Researcher: An exposed phenylalanine, flanked by methionines and ringed by arginines, marks this site on the Hpt domain-containing protein of Holdemania filiformis.

The target sequence is: MTVEQCYKQLGGDYADIIRRMRTDERVIKFLGMLLRDDSFCQLKTALENEDYETAFRASHTLKGVLLNLSLTSQARVISELTEVLRARQANEQIGPLFDQAEMAYRQLTAVIEDLLGKKEQS

The starting minibinder is: SEETLELLDEAEDAIQEGLKTGDAKLVAKSARAYLKLALKSPLANFYFGLAKLMARTAKNPKLRKKLKAIVKKYEKKLKKQQQ

Predicted structure:
Amino acid sequence: MTVEQCYKQLGGDYADIIRRMRTDERVIKFLGMLLRDDSFCQLKTALENEDYETAFRASHTLKGVLLNLSLTSQARVISELTEVLRARQANEQIGPLFDQAEMAYRQLTAVIEDLLGKKEQS
Amino acid sequence: SEETLELLDEAEDAIQEGLKTGDAKLVAKSARAYLKLALKSPLANFYFGLAKLMARTAKNPKLRKKLKAIVKKYEKKLKKQQQ
């Protein structure tokens, strides 16, 4: 899988990220850092604990990272949850929106892991 | 510009070596390079974002704290430039 194919599968903007980073190699390094980012885990744990302040901050952080890397479709999904969490209180939309965000995040990590060759030895 | 590309190359070389060896000084050097680019570039938010991601994903807790402090310093500098 190429970086361009990775972005196409995720609905990202490859032209935008390559314009800013210049090389696929640099994009690959920061996609690897995205896999180590704990914002999604923090979001999930915060919601389990009904800590809506932490949940909002974690979702907002994750949205910012995704936009910074031009993963625009992924960012759109998390943005919907982020806007509901902005009130920092319980809301019946949080559950369904989190389920959508979790599904999108699982796709994100699976596609990036395939790009990075995590299943193969060098 | 050519200077911008050179700074990008320096940042990448330092982070690659720092991540391989666990050398906190090399990772911090790379983060500072991205933050210097943020102060000089119309892509300020982009380069700050890269440095923030580096800070959040550093495996060593002491390095992570150091990187977050560095990012905060440069964020203040950028805000002063915008006044």

Modeller: The structures and binding effects here, however plausible, are computed predictions rather than measurements.

Researcher: Each trial builds on the best design so far and is compared with it. Does L8M+L53F favour binding or disfavour it?

Modeller: It strongly disfavours predicted binding. Binder Leu53, in helix 3, rests against target Met33 and Val65; phenylalanine also reaches Phe30, Leu34 and Asp37, perhaps crowding them. Binder position 8 stays peripheral, but neither mutation is tested alone.

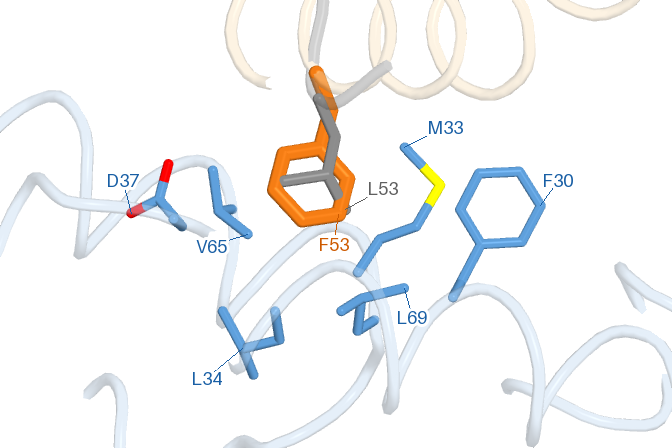
L53F among target Phe30, Met33, Leu34, Asp37 and Val65, with the old side chain gray, the new orange and target residues blue. Dashes in these pictures mark polar contacts in a single prediction; some don't hold up in repeat predictions, and the text doesn't count them.

Researcher: Would you expect E12Y to destabilise the complex?

Modeller: No, it is likely stabilised, and the mutation is kept. In helix 1, binder Glu12 forms salt bridges with target Arg26 and Lys29 but lies near Glu25. Tyrosine instead lies against target Lys29, Phe30 and Met33. Hydrophobic packing and relief of repulsion may outweigh the lost contacts.

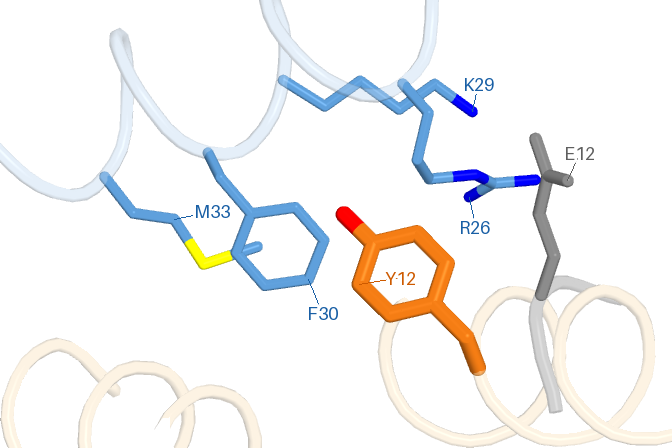
E12Y beside target Arg26, Lys29, Phe30 and Met33, with the old binder overlaid on the new pose.

Researcher: With L50D+R56Y, does the binder hold on any differently?

Modeller: Yes, it is predicted to lose hold badly, with no reliable placement. Binder Leu50 covers target Met21 and Phe30, while binder Arg56 pairs with target Asp37. Burying a charge and losing that pairing could both hurt.

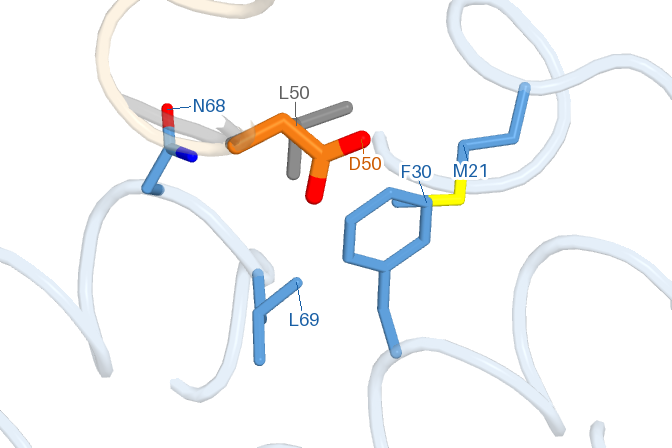
L50D on the earlier pose, near target Met21 and Phe30.

Researcher: Does F46L+L53H favour binding?

Modeller: It greatly disfavours modelled binding, and the pose changes. Binder Phe46 nestles among target Ile17, Arg20, Met21 and Asn68, whereas leucine lands on Phe30, Val65 and Leu69. Binder position 53 leaves target Met33 and Val65 to hydrogen-bond with Arg36. Both original side chains may help set the orientation.

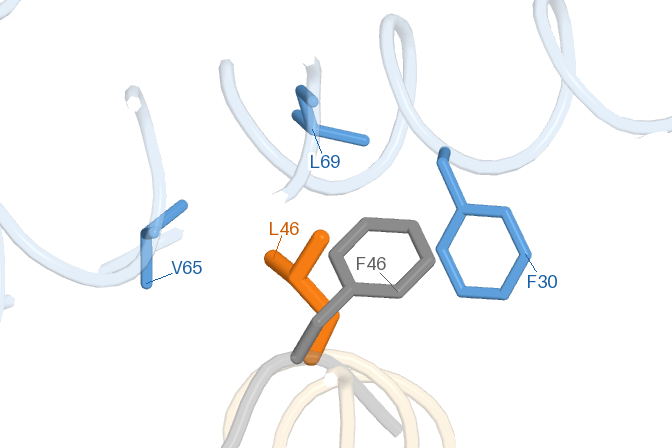
F46L beside target Phe30, Val65 and Leu69, with the old binder overlaid on the new pose.

Researcher: Would Q16K+L50F destabilise the complex?

Modeller: Yes, likely severely, and no trustworthy pose emerges. Binder Gln16 only grazes target Met33. Lysine adds positive charge facing a basic site, and phenylalanine may fit poorly where leucine meets target Met21 and Phe30.

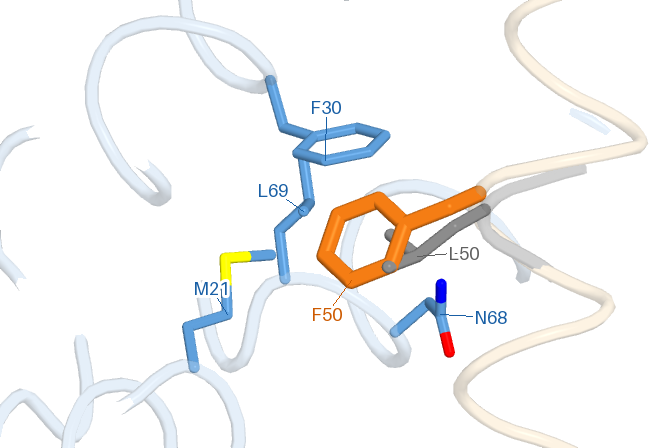
L50F on the earlier pose, near target Met21, Phe30, Asn68 and Leu69.

Researcher: Does L5M+F46Y+R56H change the binder's hold?

Modeller: Yes, the predicted hold is far weaker and the placement uncertain. The original side chains meet target Arg22, the Ile17 and Met21 patch, and Asp37, respectively. Disturbing any of these could be responsible.

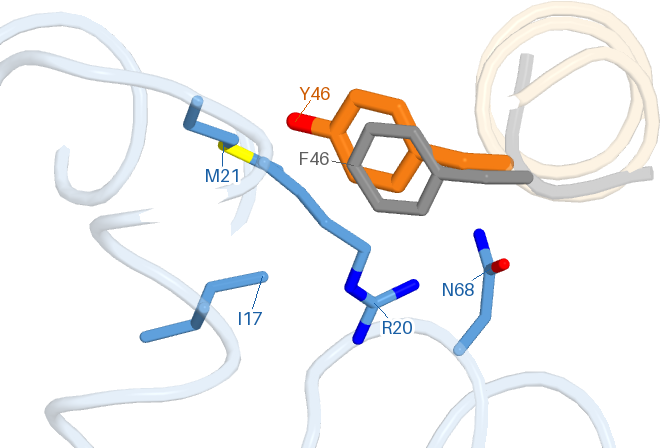
F46Y on the earlier pose, near target Ile17, Arg20, Met21 and Asn68.

Researcher: Is binding favoured or disfavoured by Q16I+L50F?

Modeller: Heavily disfavoured, in the prediction. Binder position 16 still only skims target Met33. Binder Phe50 keeps leucine's partners and adds target Asn68 and Leu69, so more contact need not mean a better fit. Both Phe50 variants fare poorly, making the ring a suspect.

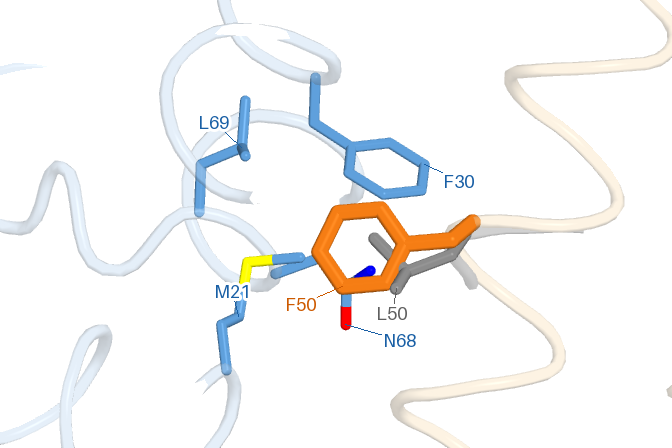
L50F beside target Met21, Phe30, Asn68 and Leu69.

Researcher: Would you expect F46A+Y47F to destabilise the complex?

Modeller: Yes, a large destabilisation is expected, without a dependable pose. Binder Tyr47 hardly reaches target Arg20, so removing the well-packed ring of binder Phe46 seems the likelier cause.

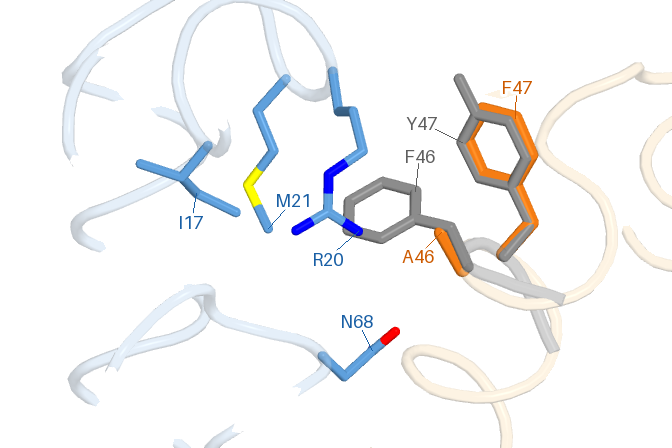
F46A+Y47F on the earlier pose, near target Ile17, Arg20, Met21 and Asn68.

Researcher: If we swap in Y12V+L43E+T57N, does the hold change?

Modeller: Yes, it is predicted to hold better, and all three carry forward. Binder Val12 retains target Phe30. In a binder loop, Glu43 replaces leucine's packing against target Arg20 with salt bridges to Arg19 and Arg20. Binder Asn57 gives up target Asp37 but hydrogen-bonds to Arg36 and the Met33 backbone. The charge pairing looks helpful, though the credit cannot be divided.

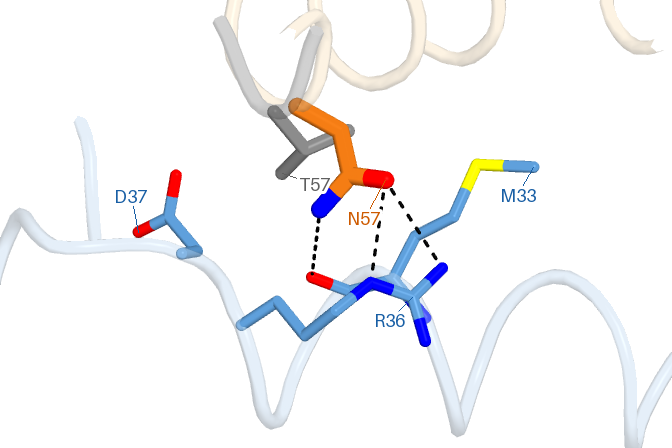
T57N beside target Met33, Arg36 and Asp37.

Researcher: Does E43L+L53H+N57D favour binding?

Modeller: It sharply disfavours computed binding, leaving the pose unresolved. It removes the salt bridges to target Arg19 and Arg20, puts a polar ring where leucine meets Met33 and Val65, and removes the amide that can donate to the Met33 backbone.

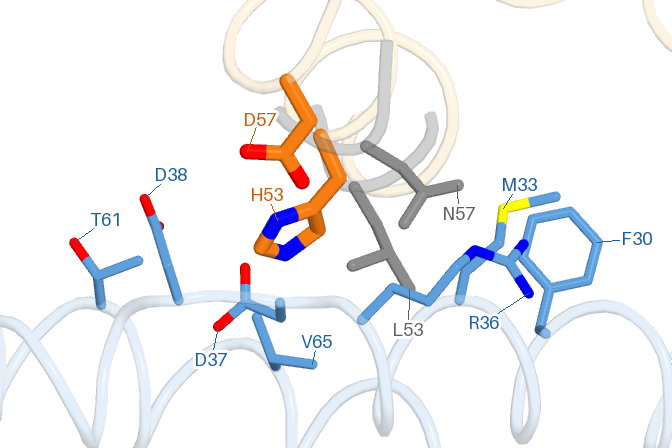
L53H+N57D on the earlier pose, near target Met33, Arg36, Asp37 and Val65.

Researcher: Would E2D+Q16A+N57D destabilise the complex?

Modeller: Yes, likely by a wide margin, with no credible pose. Shortening binder Glu2 and Gln16 may cost their respective contacts with target Arg22 and Met33. Binder Asp57 could also be repelled by target Asp37.

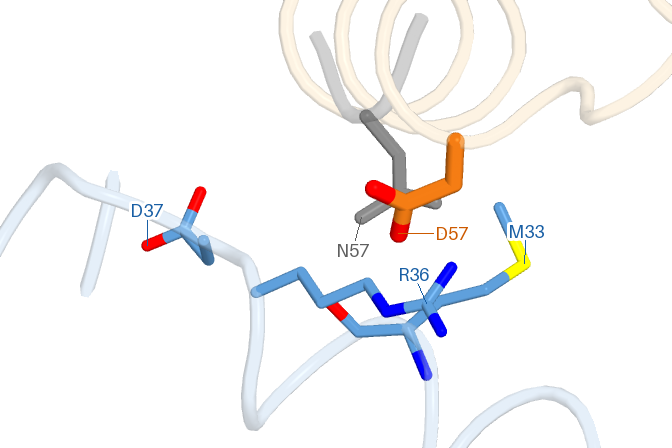
N57D beside target Met33, Arg36 and Asp37.

Researcher: Does L53N alone alter the hold?

Modeller: Yes, the modelled hold weakens drastically, and the binder cannot be placed reliably. This isolates binder position 53, suggesting that target Met33 and Val65 need a hydrophobic partner there.

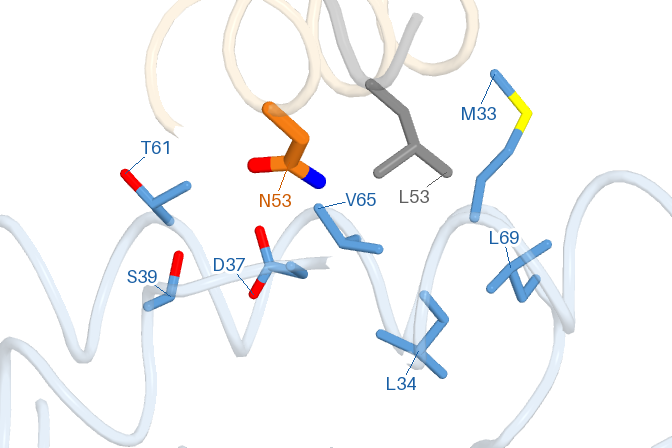
L53N beside target Met33, Leu34, Asp37 and Val65.

Researcher: Does Y47F+R56K favour binding or disfavour it?

Modeller: It disfavours predicted binding. Binder position 47 stays marginal. Binder Lys56 keeps the bridge to target Asp37 and gains Asp38 and Ser39, but loses arginine's packing against Thr61. Binder Asn57 also loses packing against target Arg36. Those losses may outweigh the new polar contacts.

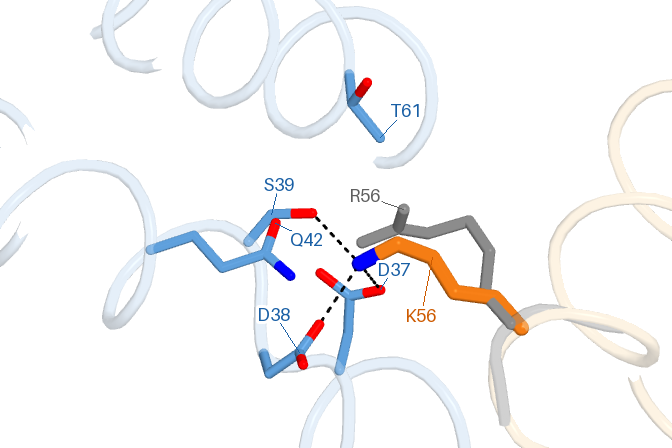
R56K beside target Asp37, Asp38, Ser39 and Thr61.

Researcher: Would you expect Q16M+L50Q to destabilise the complex?

Modeller: No, it is likely stabilised, and this becomes the best design so far. Binder Met16 spans target Lys29, Phe30 and Met33, where glutamine meets only Met33. Binder Gln50 leaves target Met21, keeps Phe30, and both packs and hydrogen-bonds with Asn68. A neutral amide may suit this border between oily and polar surface, though either mutation could drive the gain.

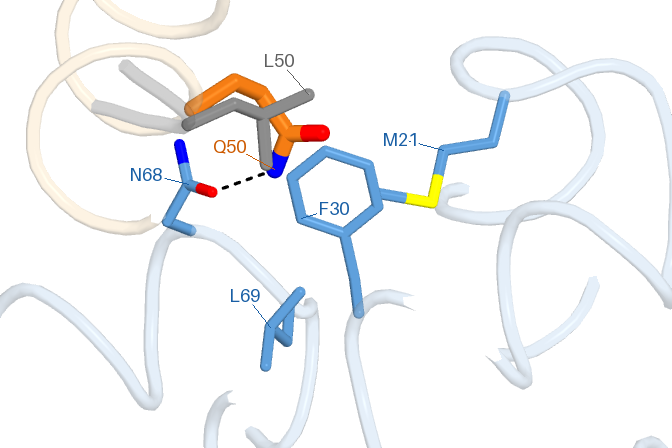
L50Q beside target Met21, Phe30 and Asn68.

Researcher: With M16Q+Q50I, does the binder hold on differently?

Modeller: Yes, it is expected to hold far less well. Binder Gln16 merely brushes target Met33, and binder Ile50 keeps target Phe30 but loses Asn68. Both losses probably matter.

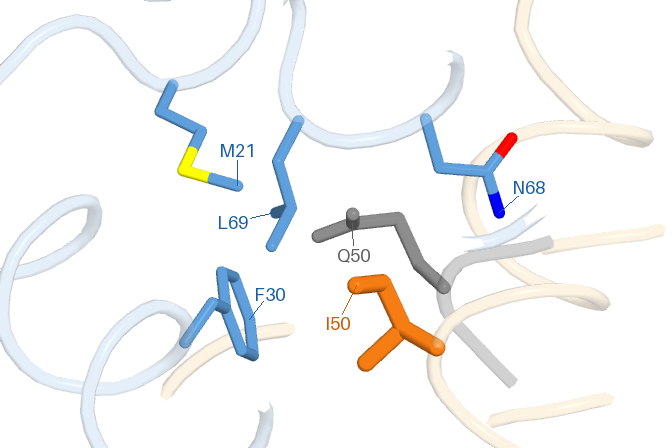
Q50I beside target Met21, Phe30 and Asn68.

Researcher: Does V12L+N57T favour binding?

Modeller: It favours predicted binding, and both are kept. Binder Leu12 stays on target Phe30 but drops Arg26. Binder Thr57 rests against target Met33, Arg36 and Asp37, with a backbone hydrogen bond to Arg36, whereas asparagine packs only against Met33 while bonding to Arg36. Broader packing may contribute.

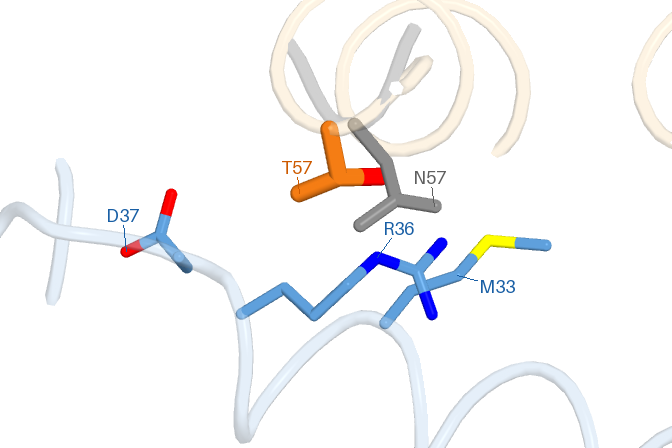
N57T beside target Met33, Arg36 and Asp37.

Researcher: Would N45D+L53I destabilise the complex?

Modeller: No, stability likely stays about the same, so neither is adopted. Binder position 45 remains at the fringe of target Asn68. Binder Ile53 keeps target Met33 and Val65 and adds Phe30, Asn68 and Leu69, so a similar aliphatic side chain seems tolerated.

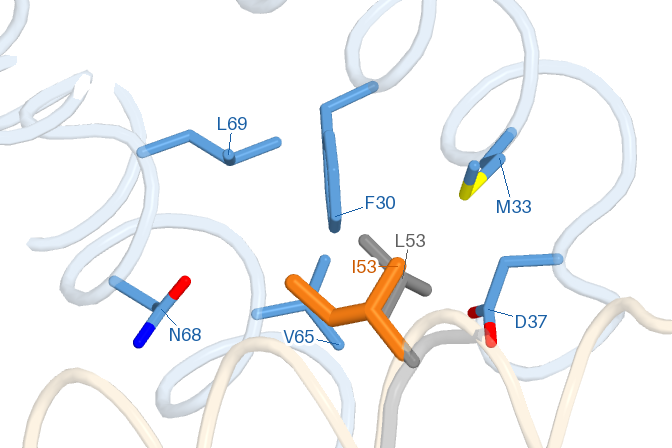
L53I beside target Phe30, Met33, Val65, Asn68 and Leu69.

Researcher: If we swap in K59D, does the hold change?

Modeller: Not really; the predicted hold is much as before, and lysine stays. Aspartate removes a like charge beside target Arg36, but largely loses contact with it, and binder Thr57 loses its backbone hydrogen bond there. These effects may cancel.

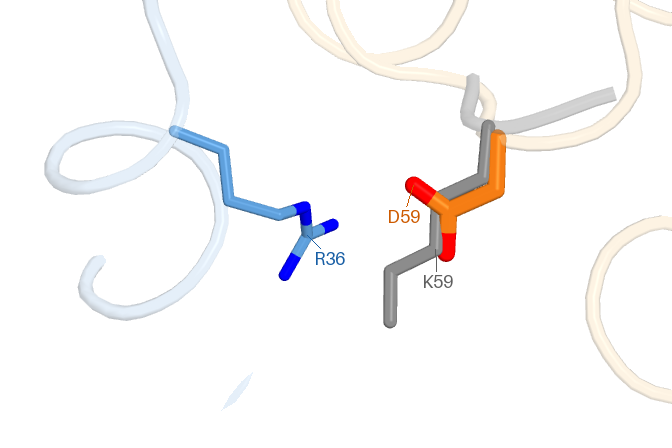
K59D beside target Arg36.

Researcher: Which design is best overall?

Modeller: The one carrying E12L+Q16M+L43E+L50Q, with a confidently modelled interface and far better predicted binding than the start.

Its sequence is: SEETLELLDEALDAIMEGLKTGDAKLVAKSARAYLKLALKSPEANFYFGQAKLMARTAKNPKLRKKLKAIVKKYEKKLKKQQQ

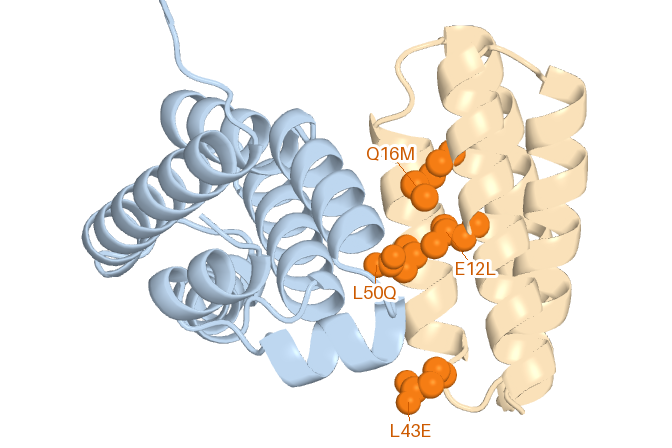
The whole final complex, with the target pale blue, the binder pale orange and side chains changed from the start as orange spheres.

Researcher: What does this target want from a binder?

Modeller: The predictions favour hydrophobic cover for target Phe30 and Met33, supplied by binder Leu12, Met16 and Met54, with leucine or isoleucine at 53 also reaching target Val65. Binder Phe46 fits against target Ile17 and Arg20, binder Gln50 links target Phe30 with Asn68, and neutral binder Thr57 meets target Met33 and Arg36.

Around the rim, they favour opposite charges: binder Glu2, Asp9, Asp13 and Glu43 facing the target's Arg20, Arg22 and Arg26, and binder Arg56 facing target Asp37.

The clearest thing to avoid is a polar residue such as asparagine at binder position 53. Evidence from combined mutations also argues against replacing binder Phe46 or Arg56, and against phenylalanine at 50 or 53, isoleucine at 50, and aspartate at 50 or 57.